# Nanobody design against a bacterial addiction module antidote protein

A phenylalanine on a loop near the N-terminus is the landmark of this site on the target, a bacterial addiction module antidote protein. The starting nanobody surrounds it with side chains from CDR1, CDR3 and the framework, while CDR2 and the middle of CDR3 lie against the target's helices.

Target sequence: MNHDTTPFDTAEYLKTPEDMANYLDACLEEDSGDGALVRAALNDIARAYGMTQIARDTGLGRESLYKAFGATGNPEFTTVMKVMRAIGLKLHASTR

Starting nanobody: EVQLVESGGRLVRTGGSLRLSCAASGFTFSDFLMGWFRQAPGKEREVVAAILPSGRSAWHADSVKGRFTISRDNAKNTVYLQMNSLKPEDTAVYYCAARYMYLDEDEPYDYWGQGTQVTVSS

The predicted pose of the binder on its target:
Amino acid sequence: MNHDTTPFDTAEYLKTPEDMANYLDACLEEDSGDGALVRAALNDIARAYGMTQIARDTGLGRESLYKAFGATGNPEFTTVMKVMRAIGLKLHASTR
Amino acid sequence: EVQLVESGGRLVRTGGSLRLSCAASGFTFSDFLMGWFRQAPGKEREVVAAILPSGRSAWHADSVKGRFTISRDNAKNTVYLQMNSLKPEDTAVYYCAARYMYLDEDEPYDYWGQGTQVTVSS
């Protein structure tokens, strides 16, 4: 199978905000503490929700969103919070 | 060379159980999200289950939730699908798949097995 037919994309089965929240929670639990898995999860979630829609809802540039949540991005925390609010996700802290 | 080799598919009766295995080689198994997909004749391929790299967290499609369980053994580079309470609707070719989760690659990529046939008779 070549790159043009890459059908296994996690974004394709994140259909609802609840799916997205559950996925993020799982990746937070599995992340080693450096945020790499959480960054990958946020990229998947943003693509599932729609970068164009996020840009509209946050007022952020669409190109800036792709860069921020891409392989070389390191988004500011305020950007992450704006995006999470646009998608309808709410952070909650707990102990282990 | 990357390989994903499924095994365990066979004919079973309604209500029966099967365990599918997928042996992986040629890549760092513990860096990949693993999944099972299935395709029945005349239907689109659909995701059945997926499991995060550590194996602690998994997702199952609603149609199989409570009946199928995905698991992985990172020491053996193997992913499994335990299939219980099988129904004729579960008849399909089952495919093992791997997806690199981390964002340190410019192009996303995944790997797929050749499939194993599961047939559930009345």
């Amino acid at each position: 199978m070549n790159h043009d037919t890459t059908p296994f994309d996690t974004a394709e089965y994140l259909k609802t905000p609840e799916d997205m929240a559950n996925y993020l929670d799982a990746c937070l639990e599995e992340d080693s503490g450096d945020g790499a898995l959480v960054r990958a999860a946020l990229n998947d979630i943003a693509r599932a929700y729609g970068m164009t829609q996020i840009a509209r809802d946050t007022g952020l540039g669409r190109e800036s969103l792709y860069k921020a949540f891409g392989a070389t991005g390191n988004p500011e925390f305020t950007t992450v919070m704006k995006v999470m609010r646009a998608i309808g996700l709410k952070l909650h802290a707990s102990t282990r | 060379e990357v390989q994903l080799v499924e095994s365990g598919g066979r004919l079973v009766r309604t209500g029966g159980s099967l365990r599918l295995s997928c042996a992986a080689s040629g890549f760092t198994f513990s860096d990949f999200l693993m999944g099972w997909f299935r395709q029945a004749p005349g239907k689109e391929r659909e995701v059945v289950a997926a499991i995060l790299p550590s194996g602690r967290s998994a997702w199952h499609a609603d149609s199989v939730k409570g009946r199928f369980t995905i698991s992985r053994d990172n020491a053996k580079n193997t992913v499994y699908l335990q299939m219980n309470s099988l129904k004729p609707e579960d008849t399909a070719v089952y495919y093992c798949a791997a997806r690199y989760m981390y964002l340190d690659e410019d192009e996303p990529y995944d790997y797929w097995g050749q499939g194993t046939q599961v047939t559930v008779s009345s």

All structures and binding outcomes here come from a computational model judging predicted interfaces, and none is measured. Numbering is sequential along each chain and follows no antibody scheme. Each variant changes the binder and is compared with the parent sequence, the best design at that point. Changes carry forward only where stated.

## 1. Ala97→Leu/Leu103→Phe

The Ala97→Leu/Leu103→Phe variant is predicted to bind the target worse. In the parent's CDR3, Ala97 touches target Phe8, and Leu103 nestles among target Arg39, Ala40, Asn43, Gly70 and Ala71. The variant cannot be placed reliably on the target. Both changes add bulk, so crowding is plausible, but neither can be singled out.

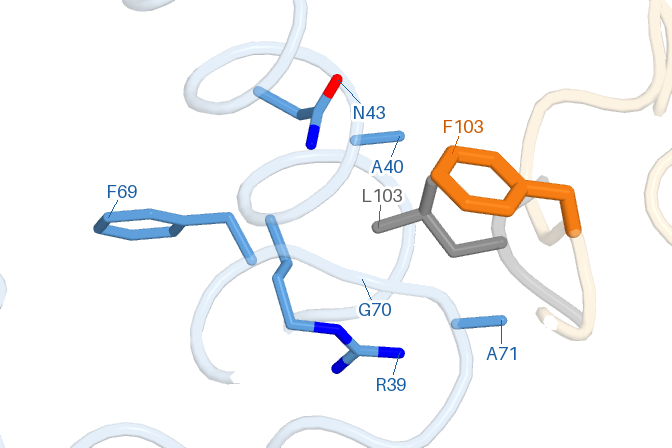
Leu103→Phe beside target Arg39, Ala40, Asn43 and Phe69 to Ala71, with the old side chain gray, the new one orange and target residues blue. These views use one predicted model apiece and draw its polar contacts as dashes; a bond that most other predictions lack is treated as absent in the text.

## 2. Arg56→Lys/Met101→Ile

In the Arg56→Lys/Met101→Ile variant, the modelled bond with the target is stronger than in the parent sequence. Arg56 in CDR2 only grazes target Glu29 and Glu30, and lysine finds no lasting partner. In CDR3, isoleucine rests on target Leu37 as methionine does. A branched, less flexible side chain may suit this hydrophobic spot, though the contacts do not explain the gain or show which change supplies it. Both carry forward.

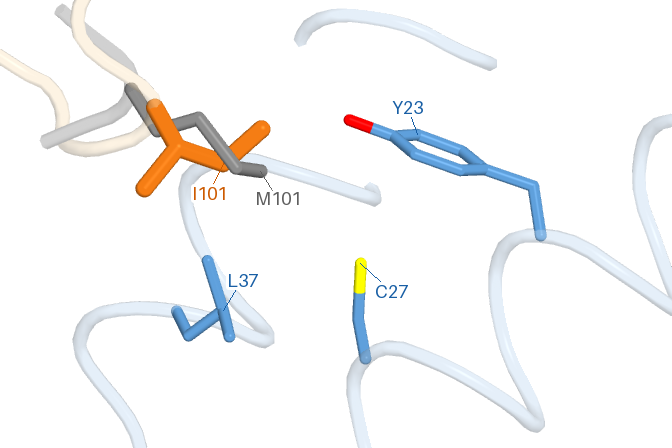
Met101→Ile with target Tyr23, Cys27 and Leu37.

## 3. Ala98→Ile

The binder is modified through Ala98→Ile, and its predicted affinity falls sharply. Ala98, near the start of CDR3, has only glancing contact with target Phe8, and the variant gives no trustworthy bound structure. A larger side chain may disturb the base of the loop and displace its neighbours.

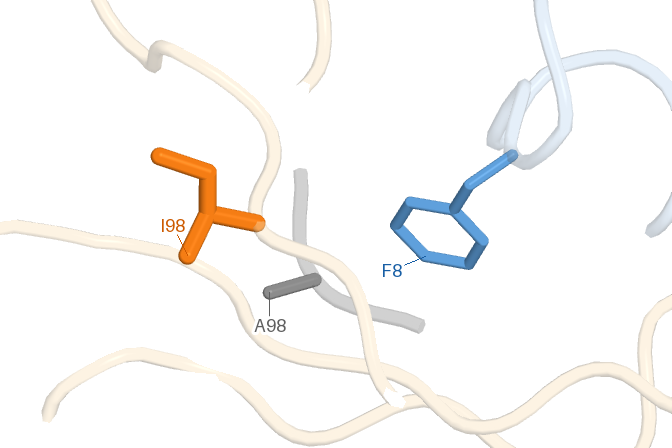
Ala98→Ile near target Phe8.

## 4. Leu33→Glu

Leu33→Glu is expected to make a better binder than the parent sequence. Leucine at this CDR1 position offers only nonpolar contact with target Phe8. Glutamate keeps that contact and adds hydrogen bonds to target Thr10 and Tyr13, whose hydroxyl groups are natural partners for a carboxylate.

These bonds apparently outweigh the losses elsewhere: binder Leu52 leaves target Cys27, and binder Arg99 gives up its hydrogen bond to the Phe8 backbone. Glu33 joins the parent sequence.

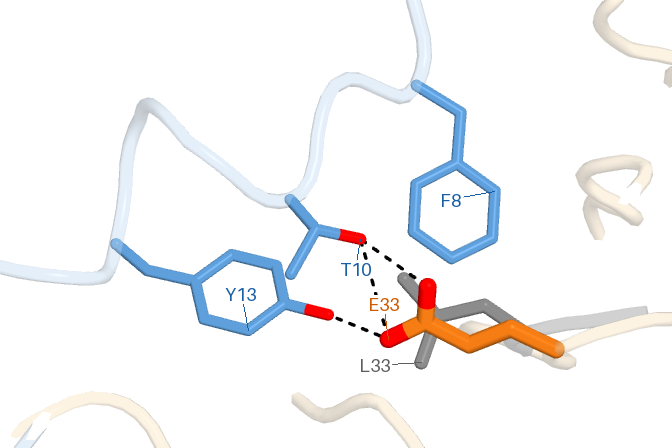
Leu33→Glu with target Phe8, Thr10 and Tyr13.

## 5. Asp110→Ser

Asp110→Ser seems not to matter for predicted binding. Serine at this CDR3 position still touches target Phe8 but lacks aspartate's hydrogen bond to its backbone. Framework Arg45 also loses its bond to the backbone of target Thr6. These bonds may add little net stability, since water can replace them. The parent keeps Asp110.

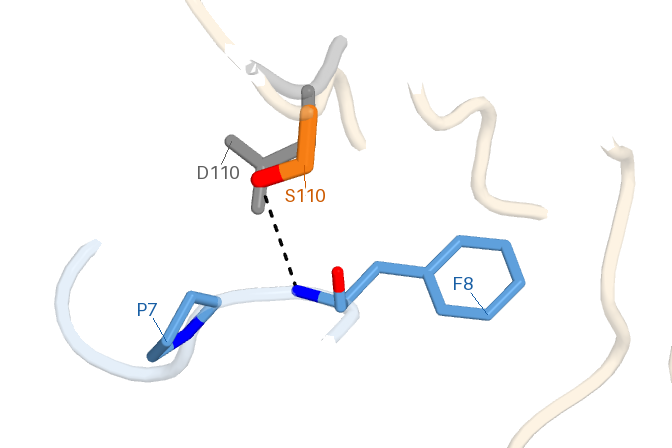
Asp110→Ser beside target Pro7 and Phe8.

## 6. Ala98→Leu

The Ala98→Leu variant is predicted to bind far worse. Alanine hardly reaches target Phe8, yet with leucine the model settles on no clear binding position. Leucine and isoleucine branch differently and fare alike, which suggests that size is the difficulty.

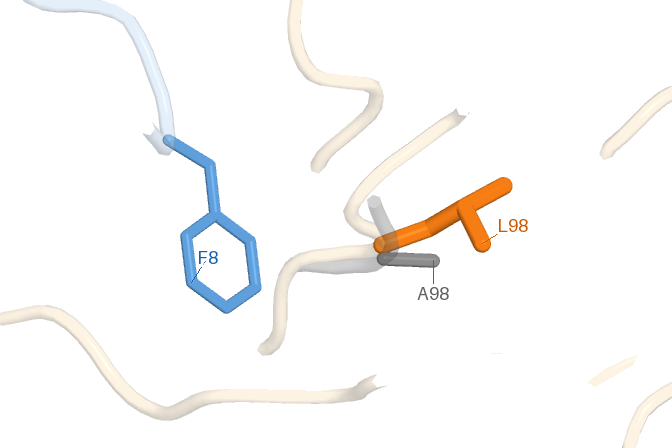
Ala98→Leu near target Phe8, with the variant laid onto the parent's pose.

## 7. Ser54→Phe/Ala97→Leu

In the Ser54→Phe/Ala97→Leu variant, computed binding is much weaker than in the parent sequence. In CDR2, Phe54 keeps a backbone hydrogen bond with target Glu30 and leans against it, but cannot supply the bond made by serine's hydroxyl. Leu97 still meets target Phe8.

New contacts, including binder Val47 against Phe8, come with the loss of hydrogen bonds from binder Arg45 and Asp110 to the target's N-terminal loop. Either change could be responsible.

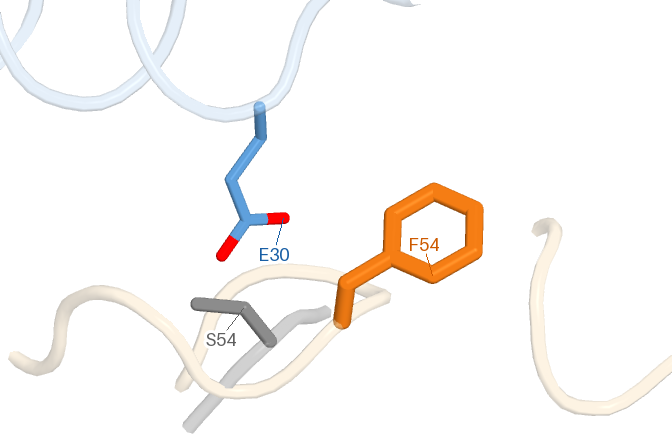
Ser54→Phe next to target Glu30.

## 8. Ser54→Arg/Tyr102→Asn

With Ser54→Arg/Tyr102→Asn, the binder's predicted affinity drops steeply. Arg54 lies against target Glu30 and Ser32 and retains the backbone bond, but serine's side-chain bond is gone and no salt bridge replaces it. In CDR3, the small, polar Asn102 abandons tyrosine's contacts with target Ala36 and Leu37. Both losses may contribute, despite added contact between binder Lys56 and target Glu30.

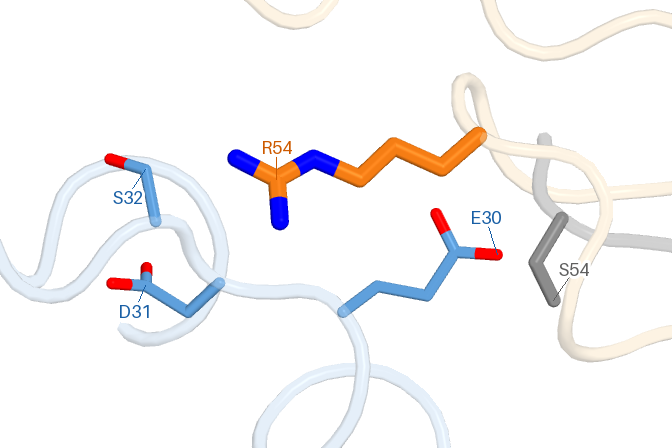
Ser54→Arg with target Glu30, Asp31 and Ser32.

## 9. Glu107→Lys/Pro108→Ile

Glu107→Lys/Pro108→Ile likely makes a better binder than the parent sequence, according to the model. Neither original CDR3 residue holds a stable contact with the target, nor does Lys107. Ile108, however, reaches target Pro7 and Asp9, while binder Asp106 gains contact with target Gly70 and a hydrogen bond to the Ala71 backbone.

Replacing proline may let the loop settle closer, although the charge reversal could also matter. Both changes carry forward.

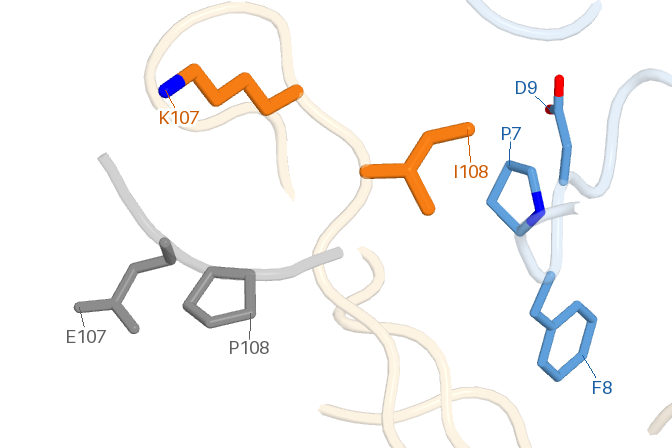
Glu107→Lys/Pro108→Ile near target Pro7, Phe8 and Asp9, with the old binder laid onto the new pose.

## 10. Leu52→Glu

Leu52→Glu seems to hurt predicted binding badly. Leu52 in CDR2 sits against target Ala26 and Glu30, and no dependable complex emerges once it is replaced. Glutamate would remove hydrophobic cover from the helix and bring a negative charge near Glu30, a very different setting from the hydroxyls around binder position 33.

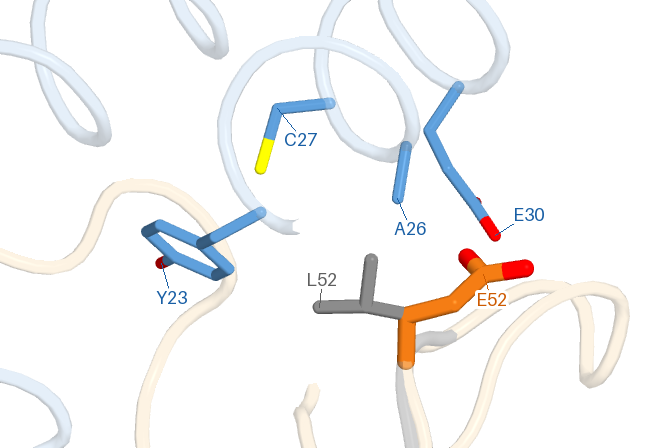
Leu52→Glu laid onto the parent's pose, with target Tyr23, Ala26, Cys27 and Glu30.

## 11. Leu52→Gly/Tyr102→Gly

The Leu52→Gly/Tyr102→Gly variant binds far worse in the model. Glycine strips away the leucine side chain that meets target Ala26 and Glu30, and the ring that covers target Ala36 and Leu37. The bound arrangement is uncertain. Lost packing and floppier loops are both reasonable explanations, with each position's share unknown.

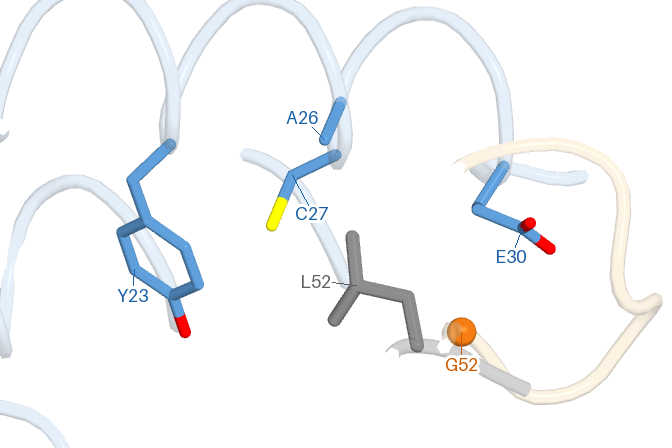
Leu52→Gly facing target Tyr23, Ala26, Cys27 and Glu30.

## 12. Tyr102→Met/Leu103→Asn

In the Tyr102→Met/Leu103→Asn variant, the predicted bond with the target is far weaker than in the parent sequence. The original pair spans a target helix from Ala36 to Asn43 and reaches Gly70 and Ala71. Trading a flat ring for a flexible chain, and leucine for a polar amide, may undo that fit, but there is no reliable structure to confirm it.

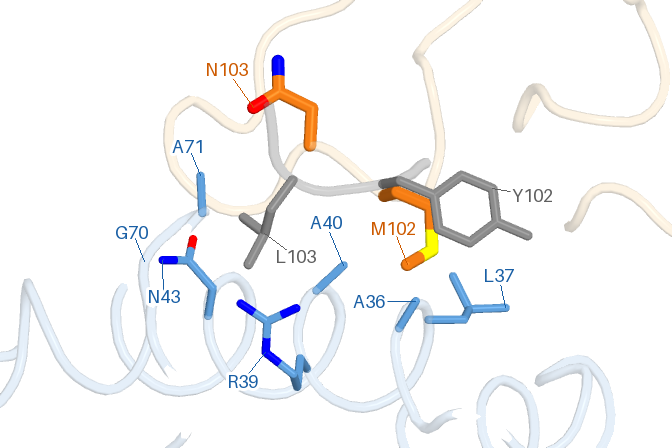
Tyr102→Met/Leu103→Asn laid onto the parent's pose, with target Ala36, Leu37, Arg39, Ala40, Asn43, Gly70 and Ala71.

## 13. Ala97→Met

The binder is altered through Ala97→Met alone, and its computed affinity falls a long way. Methionine still touches target Phe8, but binder Asp106 loses its contacts with target Gly70 and the Ala71 backbone, and binder Ile108 parts from target Pro7. Extra bulk beside Phe8 appears to be accommodated at the expense of contacts further along CDR3.

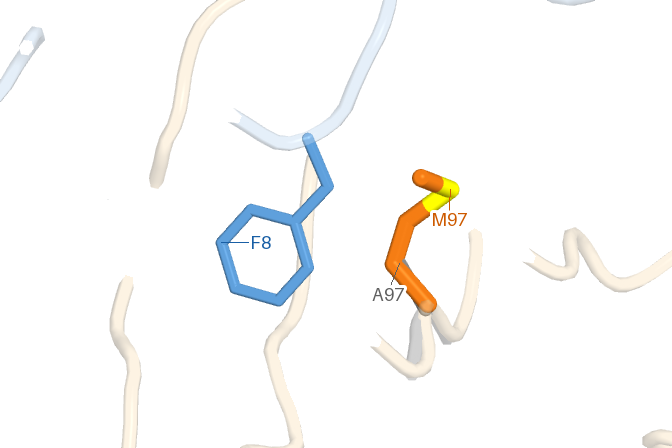
Ala97→Met beside target Phe8.

## 14. Pro53→Leu/Arg99→Glu

Pro53→Leu/Arg99→Glu is expected to give a poorer binder than the parent sequence. Arg99 in CDR3 lies on target Phe8, hydrogen-bonds to Thr10 and forms a salt bridge with Asp44, though it is also close to target Arg47. Glu99 keeps the Phe8 and Thr10 contacts but puts a negative charge near target Asp9 and Asp44.

Leu53 in CDR2 gains a backbone hydrogen bond with target Glu30. The charge reversal therefore looks the likelier cause, although it is not tested alone.

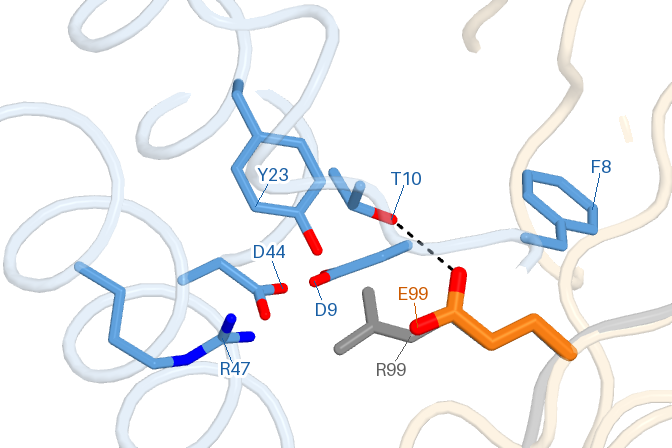
Arg99→Glu among target Phe8, Asp9, Thr10, Tyr23, Asp44 and Arg47.

## 15. Ala97→Tyr/Leu103→Val

Ala97→Tyr/Leu103→Val appears to do severe harm to modelled binding. The nanobody shifts on the target: Tyr97 meets target Thr10 in place of Phe8, and binder Glu33 loses its Phe8 contact and its bond to Thr10. The shorter Val103 keeps most of leucine's partners but misses target Arg39. The large ring may force the shift, though the changes cannot be separated here.

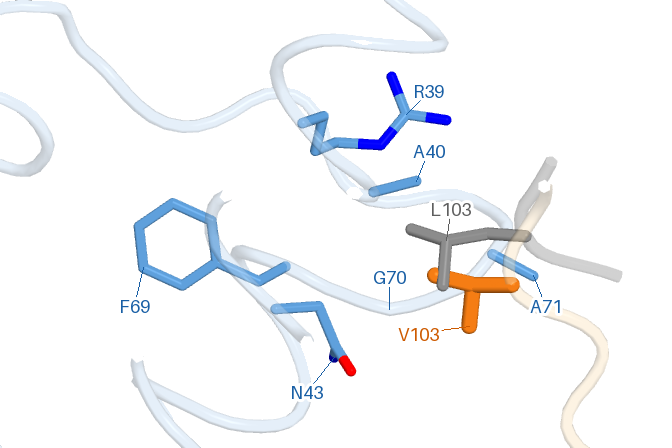
Leu103→Val with target Arg39, Ala40, Asn43 and Phe69 to Ala71.

## 16. Ser54→Gly/Arg99→Tyr

The Ser54→Gly/Arg99→Tyr variant is predicted to bind much worse. Its placement is too uncertain to assign new contacts. Glycine has no hydroxyl to offer target Glu30, and tyrosine has no positive charge to pair with target Asp44, so polar anchoring probably suffers in both CDR2 and CDR3.

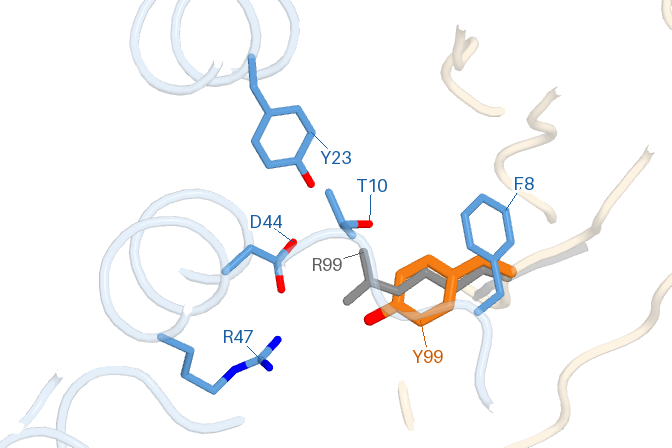
Arg99→Tyr with target Phe8, Thr10, Tyr23, Asp44 and Arg47.

## 17. Arg99→Ser

In the Arg99→Ser variant, predicted binding is far weaker than in the parent sequence. No convincing complex results. Serine is uncharged and probably too short to span target Phe8, Thr10 and Asp44 as arginine does. With nothing else changed, the loss traces to position 99 itself.

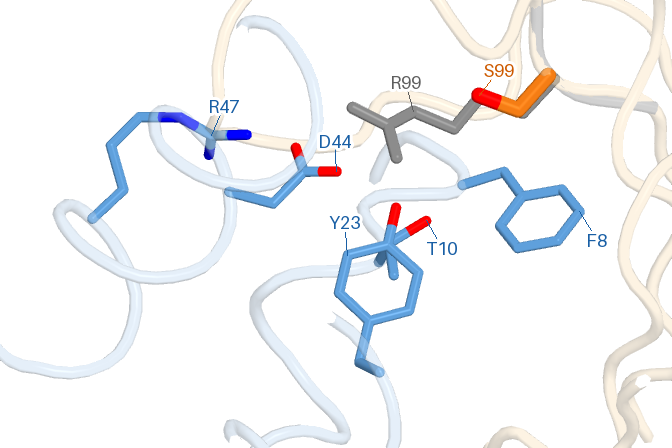
Arg99→Ser laid onto the parent's pose, near target Phe8, Thr10, Asp44 and Arg47.

## 18. Leu103→Arg

With Leu103→Arg, the binder's modelled affinity falls. Arginine keeps contact with target Ala40, gains a salt bridge to Asp44 and makes a main-chain hydrogen bond with Ala71. It also gives up leucine's packing against target Arg39, Asn43, Gly70 and Ala71, and approaches the positive target Arg47. The new ion pair apparently does not repay the lost fit and the repulsion.

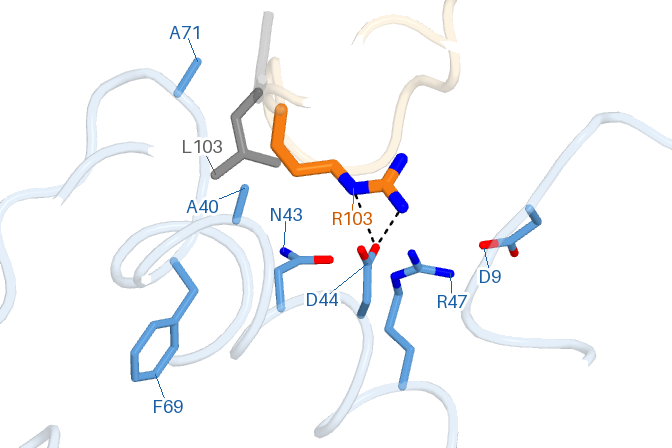
Leu103→Arg among target Ala40, Asn43, Asp44, Arg47 and Ala71.

## 19. Ile101→Lys

Ile101→Lys seems to hurt predicted binding greatly. Lysine retains isoleucine's contact with target Leu37 and adds hydrogen bonds to target Thr10 and Tyr23 and a salt bridge to Asp44. However, binder Ile108 leaves target Pro7 and Asp9, and binder Asp106 leaves target Gly70. These losses, together with the cost of drawing a charge out of water, may outweigh the new bonds.

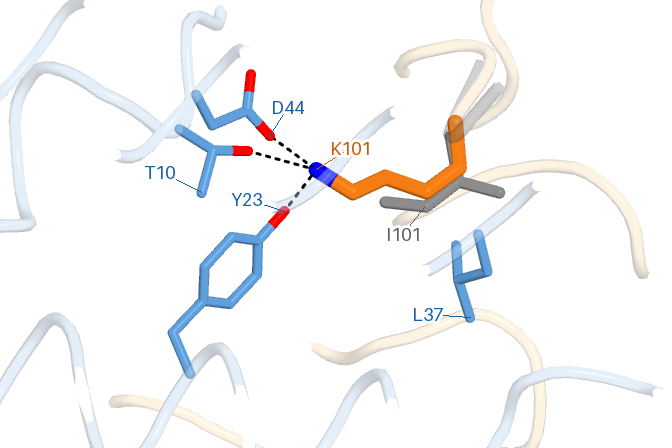
Ile101→Lys with target Thr10, Tyr23, Leu37 and Asp44.

## What this target wants from a binder

The best design is variant 9, which carries Leu33→Glu/Arg56→Lys/Met101→Ile/Glu107→Lys/Pro108→Ile. It is predicted to bind far better than the starting nanobody, with moderate confidence in the modelled interface.

Final sequence: EVQLVESGGRLVRTGGSLRLSCAASGFTFSDFEMGWFRQAPGKEREVVAAILPSGKSAWHADSVKGRFTISRDNAKNTVYLQMNSLKPEDTAVYYCAARYIYLDEDKIYDYWGQGTQVTVSS

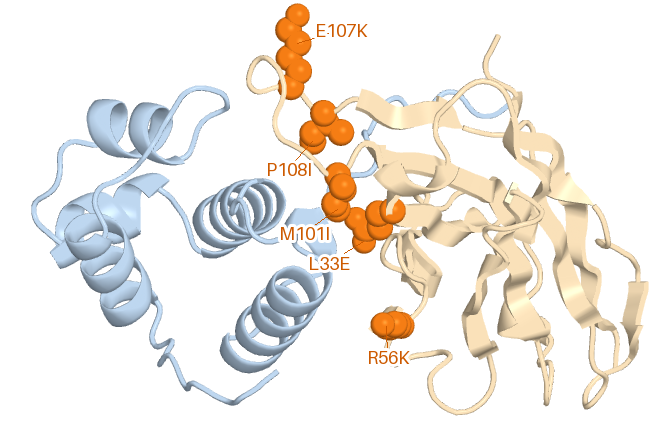
The final complex, with the target pale blue, the binder pale orange and side chains that differ from the start as orange spheres.

The predictions favor a close enclosure of target Phe8, supplied by binder Glu33, Phe37, Ala97, Arg99, Asp110 and Trp112. Position 33 does better with a carboxylate that reaches target Thr10 and Tyr13, and position 99 with a long, positive side chain that pairs with target Asp44. Alanine is preferred at 97 and 98, whereas 110 tolerates serine.

Along the target's helices, the predictions favor hydrophobic or aromatic binder residues: Leu52 against target Ala26, Ile101 and Tyr102 over target Leu37, and Leu103 between target Ala40 and the Gly70 loop. Ser54's hydroxyl beside target Glu30 and Ile108 against target Pro7 also look useful, although support for Ser54, Tyr102 and Ile108 comes only from paired changes.

The predictions argue against adding bulk at binder positions 97 and 98, replacing Arg99, or introducing a negative charge at 52 or a positive one at 101 or 103, even where a new salt bridge forms.